Researcher: The target is large ribosomal subunit protein eL19: MNLKVKKRIAKELFHVGEKRIWIDPTRSKEVKEAITKKDIKSLVKKGIILVKQEKNQSRFRIRKSKMQKSKGRGRGIGSRKGASNARLNRKMQWIIKIRNQKDLLKSLRDRSLISRRNYRILYRKAKGGFFRSRRHIQIYLQEHKLMENGTK

The starting minibinder is: DEAEEARRELRAFLREARRDGDARMAIILENILKNFNDDDIIMYANVFRALKERGPEAAKRILRAKIAELEDDEDDEPDVMFMRTFIQVL

The two are predicted to dock like this:
């Protein structure tokens, strides 16, 4: 596959000029292996293909604004600090809960105990907070007879 | 061995964060130490080492590179979400 074609596909996906698209020359083999638009999006996310900013668009202004905010000026420390920490901890615990449930579902998929279609359905339910725990997933699988070796 | 050294380093960072009153960073470190396996622990120790030696932008670069490797795969979404939340704290 011609890298020029891959660069053109990326240009069309992101609606930018070709000059703003950079391809890592040391990883050109991975770019050549990309076939679909999905593959090109993956390469952009991996940093192998980059959409550059315009040459004089300065990141300095963005960093300066973030730096002033990060100094904490105009922010109270007292009770708002406590409430902010509670929200952060809940978010982290929720992320970990989803990760643990996904790991169970992934294990079941890899052992061929559930189908890939059922895996996708169950994963979306877990992400949406449907399951309370890994045990709840196990009970749900039994109730709905989603296990592959459960054919009667 | 390498994972145990990494855990020791992360515990030191946690003590430092608590001492400095950085409660958000302490929450991140507590979750890493409690909930992640040895490979994750080693990776996150590298992130904190970069943070200490080269500053927050170096740590963010490591996390963003890892996010870019993982974010196309829905199966990796919880790990990506954790890393993005970590970046927000840096």
């Amino acid at each position: 596959m011609n890298l020029k074609v891959k660069k053109r596909i990326a240009k069309e996906l992101f609606h930018v000029g070709e000059k703003r698209i950079w391809i890592d020359p040391t990883r050109s083999k991975e770019v050549k292996e990309a076939i679909t638009k999905k593959d090109i999006k993956s390469l952009v996310k991996k940093g192998i293909i980059l959409v550059k900013q315009e040459k004089n668009q300065s990141r300095f202004r963005i960093r300066k604004s973030k730096m002033q905010k990060s100094k904490g000026r105009g922010r109270g420390i007292g009770s708002r600090k406590g409430a902010s920490n509670a929200r952060l901890n809940r978010k982290m615990q929720w992320i970990i809960k989803i990760r643990n449930q996904k790991d169970l579902l992934k294990s079941l998929r890899d052992r061929s105990l559930i189908s890939r279609r059922n895996y996708r359905i169950l994963y979306r339910k877990a992400k949406g907070g449907f399951f309370r725990s890994r045990r709840h997933i196990q009970i749900y699988l039994q109730e709905h007879k989603l296990m592959e070796n459960g054919t009667k | 061995d390498e994972a145990e050294e990494a855990r020791r380093e992360l515990r030191a960072f946690l003590r430092e964060a608590r001492r400095d009153g950085d409660a958000r960073m302490a929450i991140i470190l507590e979750n890493i130490l409690k909930n992640f396996n040895d490979d994750d622990i080693i990776m996150y120790a590298n992130v904190f080492r970069a943070l200490k030696e080269r500053g927050p932008e170096a740590a963010k670069r490591i996390l963003r590179a890892k996010i870019a490797e993982l974010e196309d795969d829905e199966d990796d979404e919880p790990d990506v979400m954790f890393m993005r939340t970590f970046i927000q704290v840096l």

All structures and outcomes here are computed, and none has been confirmed by experiment.

Tell me whether the I27A, D40K, T85I mutant gains or loses affinity for the target.

Modeller: It loses much of its predicted affinity and has no reliable pose, so we keep the starting design. There, binder I27 rests against target N85, L88 and N89, binder D40 forms a salt bridge with target R99, and binder T85 hydrogen-bonds to target K91. Alanine offers less surface, lysine could repel the arginine, and isoleucine lacks the hydroxyl. Any of these might contribute.

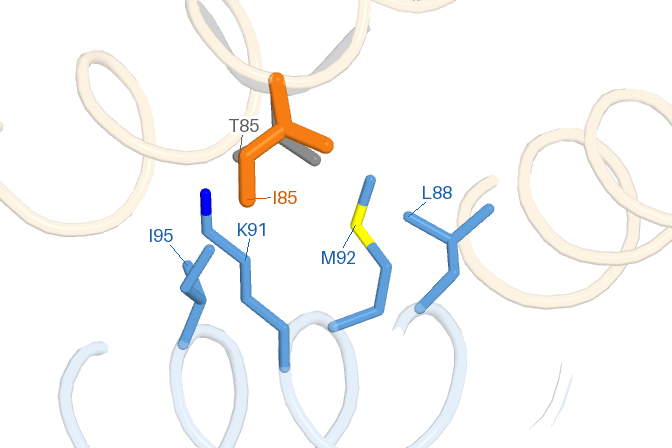
T85I near target L88, K91, M92 and I95, with the old side chain gray, the new one orange and target residues blue. Throughout, dashed lines are the polar contacts of just the one model drawn; only those that persist from model to model count as bonds in the text.

Researcher: How does G21Q with E71Y and D72W look for binding?

Modeller: Poor; predicted binding deteriorates sharply, and the binder's placement becomes uncertain. Binder G21 only grazes target K81, and binder E71 and D72 have no stable partners, so the contacts don't explain the loss.

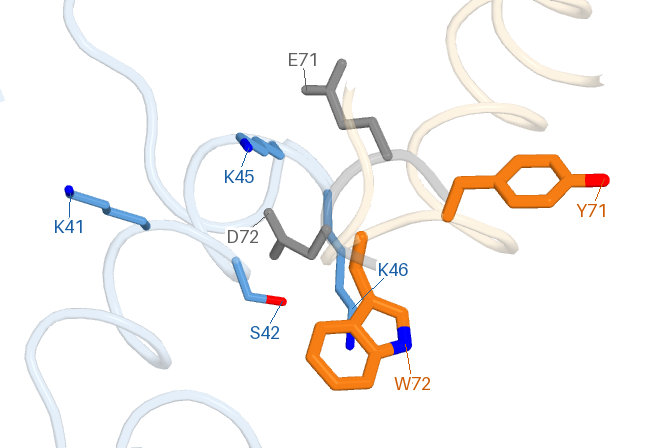
E71Y and D72W with target K41, S42, K45 and K46.

Researcher: Could you tell me whether N35L, M81E and F82R together improve affinity?

Modeller: No, modelled affinity drops steeply, with no trustworthy pose. In the starting design, binder N35 lies against target I96, binder M81 against target W94 and I95, and binder F82 against target M92. Putting two charges on this hydrophobic patch may be costly, though no single replacement can be blamed.

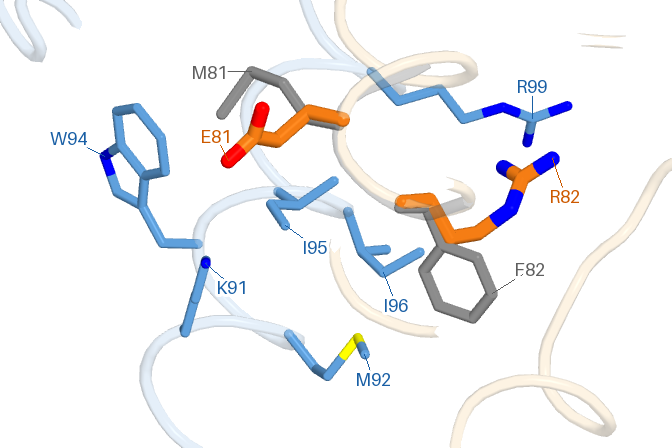
M81E and F82R with target K91, M92, W94 and I95.

Researcher: Sort D22E with I62V into one of three bins: stronger binder, weaker binder, or no change.

Modeller: Stronger binder, by prediction, and this becomes the best design so far. Neither binder position, 22 in a loop or 62 in helix 4, holds a steady target contact before or after. The pose shifts, but the contacts offer no explanation for the gain.

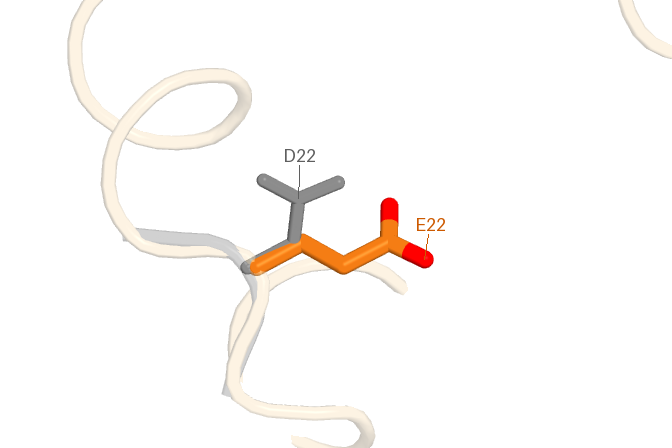
D22E, with no target residue close enough to show.

Researcher: If we add I28M and D75Q to that design, should we expect it to improve?

Modeller: No, expect a large decline, without a dependable pose. Binder I28 sits against target M92. Binder D75, in helix 5, forms a salt bridge with target R109, a hydrogen bond with Y119 and a backbone hydrogen bond with K102. Glutamine removes the charge that suits this basic patch, although the methionine could also matter.

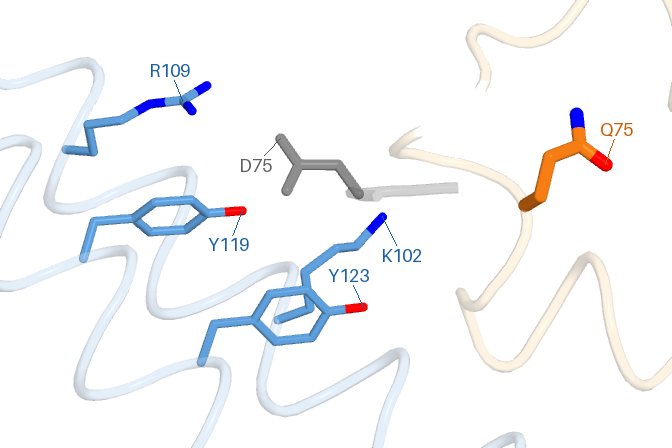
D75Q with target K102, R109, Y119 and Y123.

Researcher: Does the F36L, D40S, E77D mutant gain or lose affinity?

Modeller: It loses heavily in the prediction, and no clear pose emerges. Binder F36 leans on target I96 and R99, while binder D40 and E77 pair with target R99 and K127 respectively. All three side chains shrink, and serine is also uncharged, so they may no longer engage those partners.

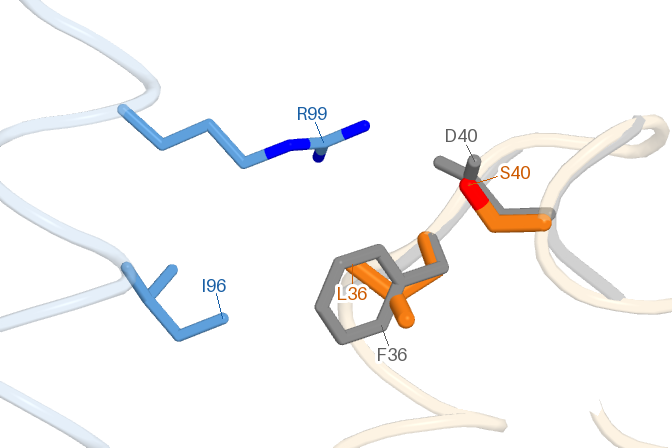
F36L and D40S with target I96 and R99.

Researcher: How does R24Y with E74W look?

Modeller: Poor; computed binding is far weaker, and the pose is unresolved. Binder R24 hydrogen-bonds to target S84 and lies along L88, and binder E74 has a backbone hydrogen bond with target Y123. Rigid aromatic rings may fit badly where these flexible, charged chains sit.

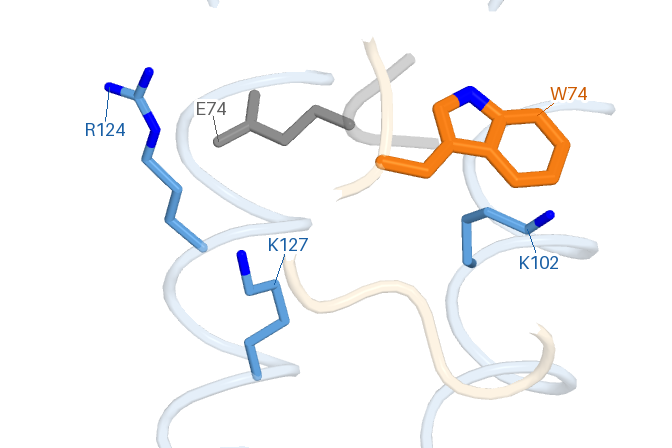
E74W with target K102, R124 and K127.

Researcher: Can you tell me whether I28G with T85Y improves affinity?

Modeller: No, predicted affinity is about steady, and neither replacement is kept. Binder G28 only brushes target M92. Binder Y85 rests on target K91 and I95, giving up threonine's hydrogen bond to K91 and its contact with M92. As the pose moves, binder N31 also leaves target M92, and binder V89 leaves target L88. The ring may compensate for the lost packing.

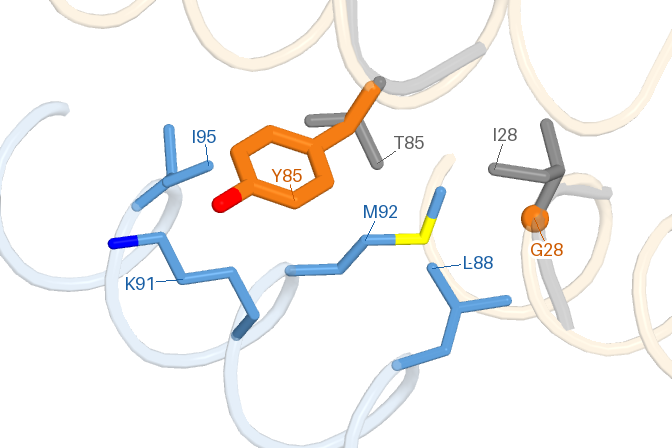
I28G and T85Y with target L88, K91, M92 and I95.

Researcher: Which bin takes I28F, F36Y and D79E: stronger, weaker or no change?

Modeller: Much weaker, as modelled, with no credible pose. Binder I28 meets target M92, binder F36 meets target I96 and R99, and binder D79 forms a salt bridge with that arginine. Each replacement keeps broadly similar chemistry but adds size, so crowding is a possible cause.

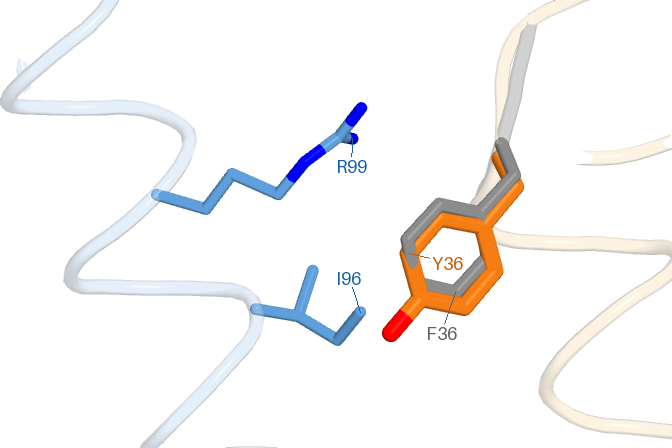
F36Y with target I96 and R99.

Researcher: Should we expect an improvement from P78N with Q88W?

Modeller: No, expect a steep decline and an uncertain pose. In helix 5, binder P78 nestles against target R99, while binder Q88 hardly reaches target K91. Losing proline's rigidity or adding tryptophan's bulk could disturb how this helix lies.

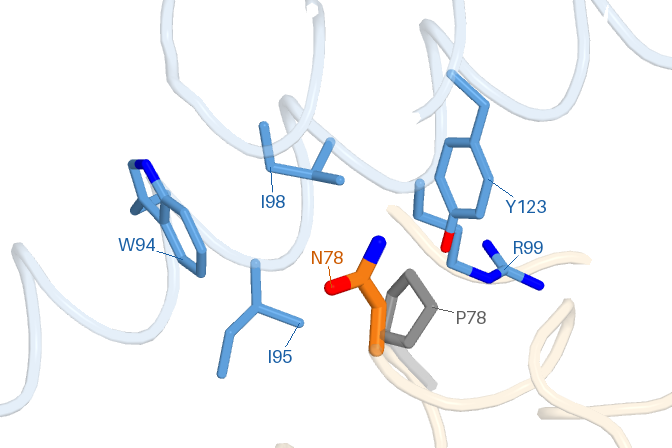
P78N with target I95, I98, R99 and Y123.

Researcher: Tell me whether the D20P, E74Q, E77F mutant gains or loses affinity.

Modeller: It loses a great deal of predicted affinity and cannot be placed reliably. Binder D20 has no regular partner, binder E74 makes its backbone hydrogen bond with target Y123, and binder E77 pairs with target K127. Removing three acids probably reduces attraction to this basic target, and proline may also distort helix 1.

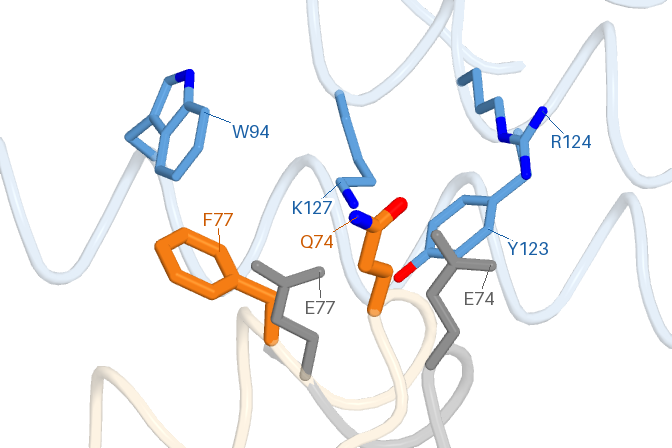
E74Q and E77F with target W94, Y123, R124 and K127.

Researcher: How do R24K, R54Q and T85V look together?

Modeller: Promising: predicted binding improves, making this the best design so far. Binder K24 keeps the hydrogen bond to target S84 and the contact with L88. Binder Q54 meets target K52, where arginine had no lasting contact, perhaps because like charges repel. Binder V85 stays against target K91 and M92 without threonine's hydrogen bond, so that bond looks dispensable. The pose also shifts, and the credit can't be divided.

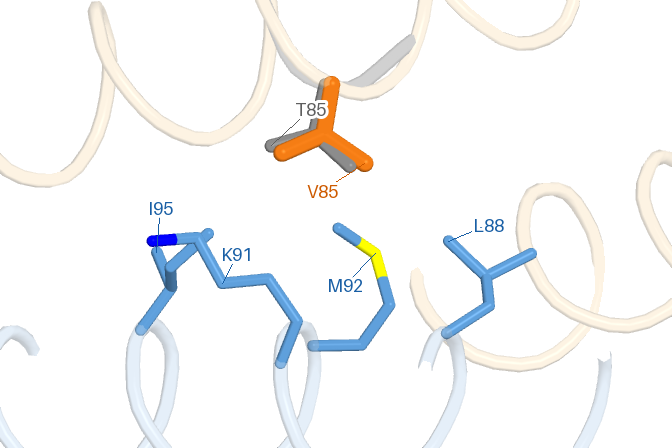
T85V with target L88, K91, M92 and I95.

Researcher: Could you say whether E77F with V89L improves that design's affinity?

Modeller: No, computed affinity falls sharply, leaving no convincing pose. Phenylalanine cannot make binder E77's salt bridge to target K127, and leucine may crowd target L88, where binder V89 rests. Both mutants containing E77F fare badly, which casts suspicion on it without isolating it.

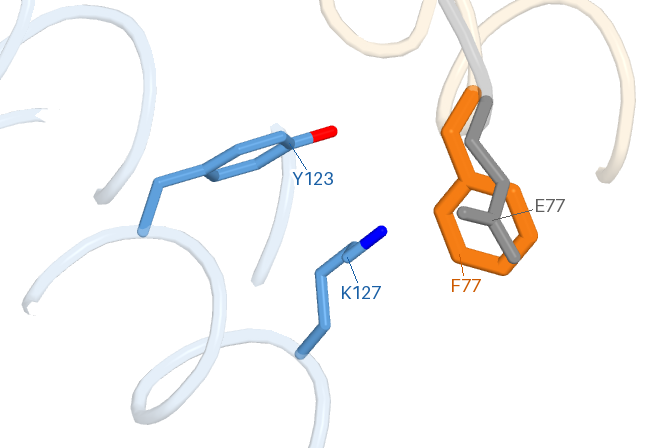
E77F with target Y123 and K127.

Researcher: Sort the A23E, N31L, M81E mutant: stronger, weaker or no change.

Modeller: Stronger in the prediction, so it is now the best design so far. Binder E23 hydrogen-bonds to target N85, which alanine only skimmed. Binder L31 trades a hydrogen bond with target Q93 for hydrophobic contact with I96, while staying on M92. Binder E81 remains against target I95 and adds a salt bridge to K91. In the shifted pose, binder K24 gains a hydrogen bond to target N85, and binder I27 leaves target L88.

Any of the three may help. M81E also appears in the unfavorable mutant with N35L and F82R, so that loss probably reflects those replacements or the combination.

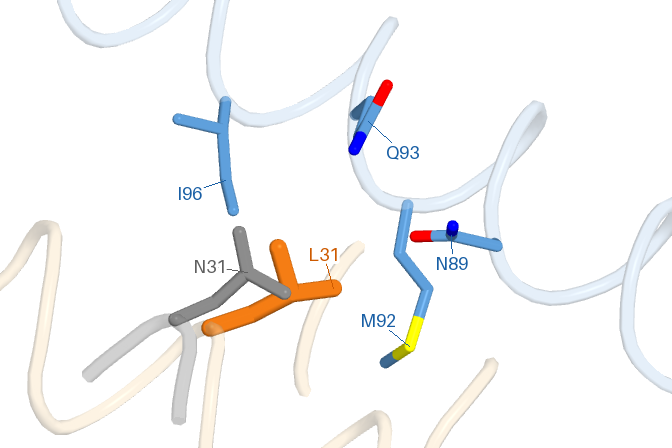
N31L with target N89, M92, Q93 and I96.

Researcher: If we introduce I27T, F36A and K66R, should we expect improvement?

Modeller: No, expect a large decline. Binder T27 loses isoleucine's hold on target N85 and N89, binder A36 scarcely reaches target R99, and binder position 66 has no steady contact either way. The binder shifts: its D75 gains a backbone hydrogen bond with target Y123 but loses R109, and its Q54 and E74 stop packing against target K52 and Y123 respectively. The smaller side chains at 27 and 36 plausibly leave it less well supported.

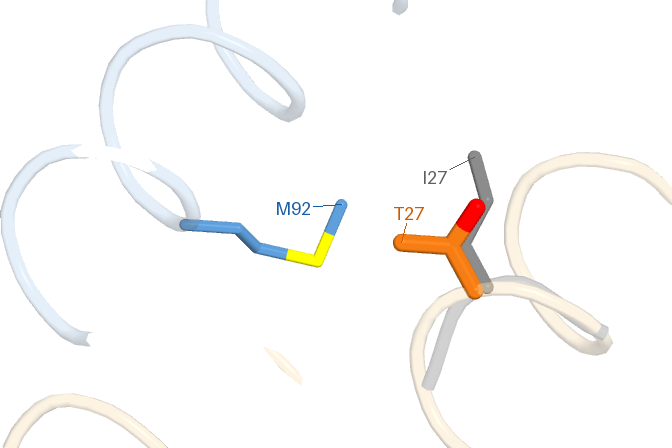
I27T with target M92.

Researcher: Does the E57Q, D75Y, D79Y mutant gain or lose affinity?

Modeller: It loses by a wide margin, as modelled. Binder Y75 lies against target Y119 and Y123, but aspartate's hydrogen bonds and its salt bridges to target R109 and R120 are gone. Binder Y79 gives up the salt bridge to target R99, instead resting on R99 and K102 and hydrogen-bonding to K102 and D103. Binder position 57 stays unengaged. With the change in pose, binder E74 loses its bridges to target R120 and K127, and binder Q54 leaves target K52. The new contacts apparently cannot replace charge pairing.

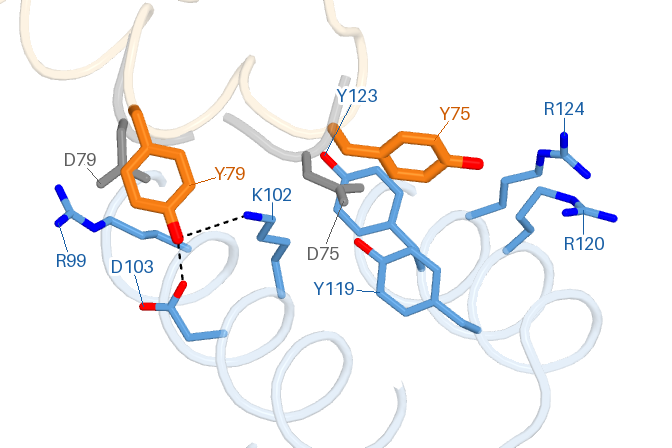
D75Y and D79Y with target R99, K102, D103, Y119 and Y123.

Researcher: How does D40F with R61A and D76Y look for binding?

Modeller: Unremarkable, with predicted binding about unchanged, so these aren't carried forward. Binder F40 loses the salt bridge and merely brushes target R99, binder Y76 grazes target K106, and binder position 61 still has no stable partner. The pose adjusts, costing binder E74 its bonds to target Y123, R124 and K127. Meanwhile, binder E77 hydrogen-bonds to target Y123, and binder P78 and D79 settle against target K102 and R99 respectively. These gains may offset the losses.

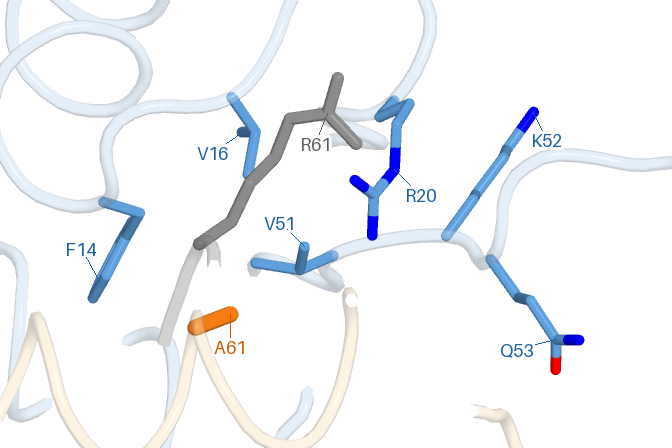
R61A with target F14, V16, R20 and K52.

Researcher: Can you tell me whether I27Q, R61E and E69Q improve affinity?

Modeller: No, expected affinity drops greatly. Binder Q27 loses isoleucine's contacts with target N85 and N89, binder E61 finds no steady partner, and binder Q69 only skims target K41 and K45. The pose moves, breaking binder E23's hydrogen bond to target N85 and parting binder Q54 from target K52. Every mutant that replaces binder I27 does far worse, which suggests its packing matters, though it is never changed alone.

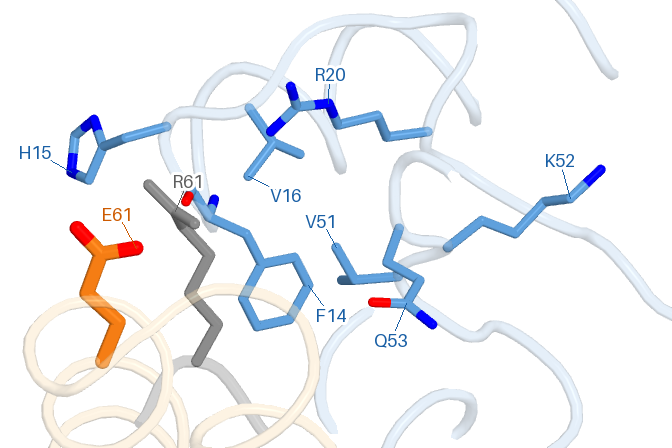
R61E with target F14, H15, R20 and K52.

Researcher: Which design is best overall?

Modeller: The one carrying D22E, A23E, R24K, N31L, R54Q, I62V, M81E and T85V. It is predicted to bind far better than the start, with a confidently modelled interface.

Its sequence is: DEAEEARRELRAFLREARRDGEEKMAIILELILKNFNDDDIIMYANVFRALKEQGPEAAKRVLRAKIAELEDDEDDEPDVEFMRVFIQVL

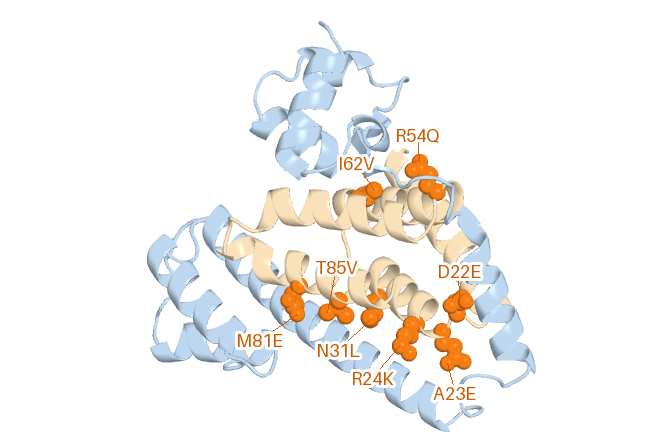
The final complex, with the target pale blue, the binder pale orange and side chains that differ from the start as orange spheres.

Researcher: What does this target want from a binder?

Modeller: The predictions favor hydrophobic packing alongside a cluster of acids. Binder I28 and L31 in helix 2, with F82, V85 and V89 in helix 5, cover the target's L88, M92, I95 and I96. Binder I27 and F36 supply sizeable nonpolar side chains against target N85, N89 and R99. Among the acids, binder E74, D75 and E77 engage the target's R109, R120, R124 and K127, binder D40 and D79 pair with target R99, and binder E81 pairs with target K91. Polar chains complete the interface: binder E23 and K24 hydrogen-bond around target S84 and N85, and the binder's neutral Q54 sits beside target K52.

The predictions argue against stripping acids from binder positions 75, 77 and 79, making 27 smaller or polar, shrinking 36, or putting a charge at 82. Binder positions 28, 40 and 85 tolerate substantial change in some combinations. Since every mutant combines replacements, these preferences for individual positions remain inferences.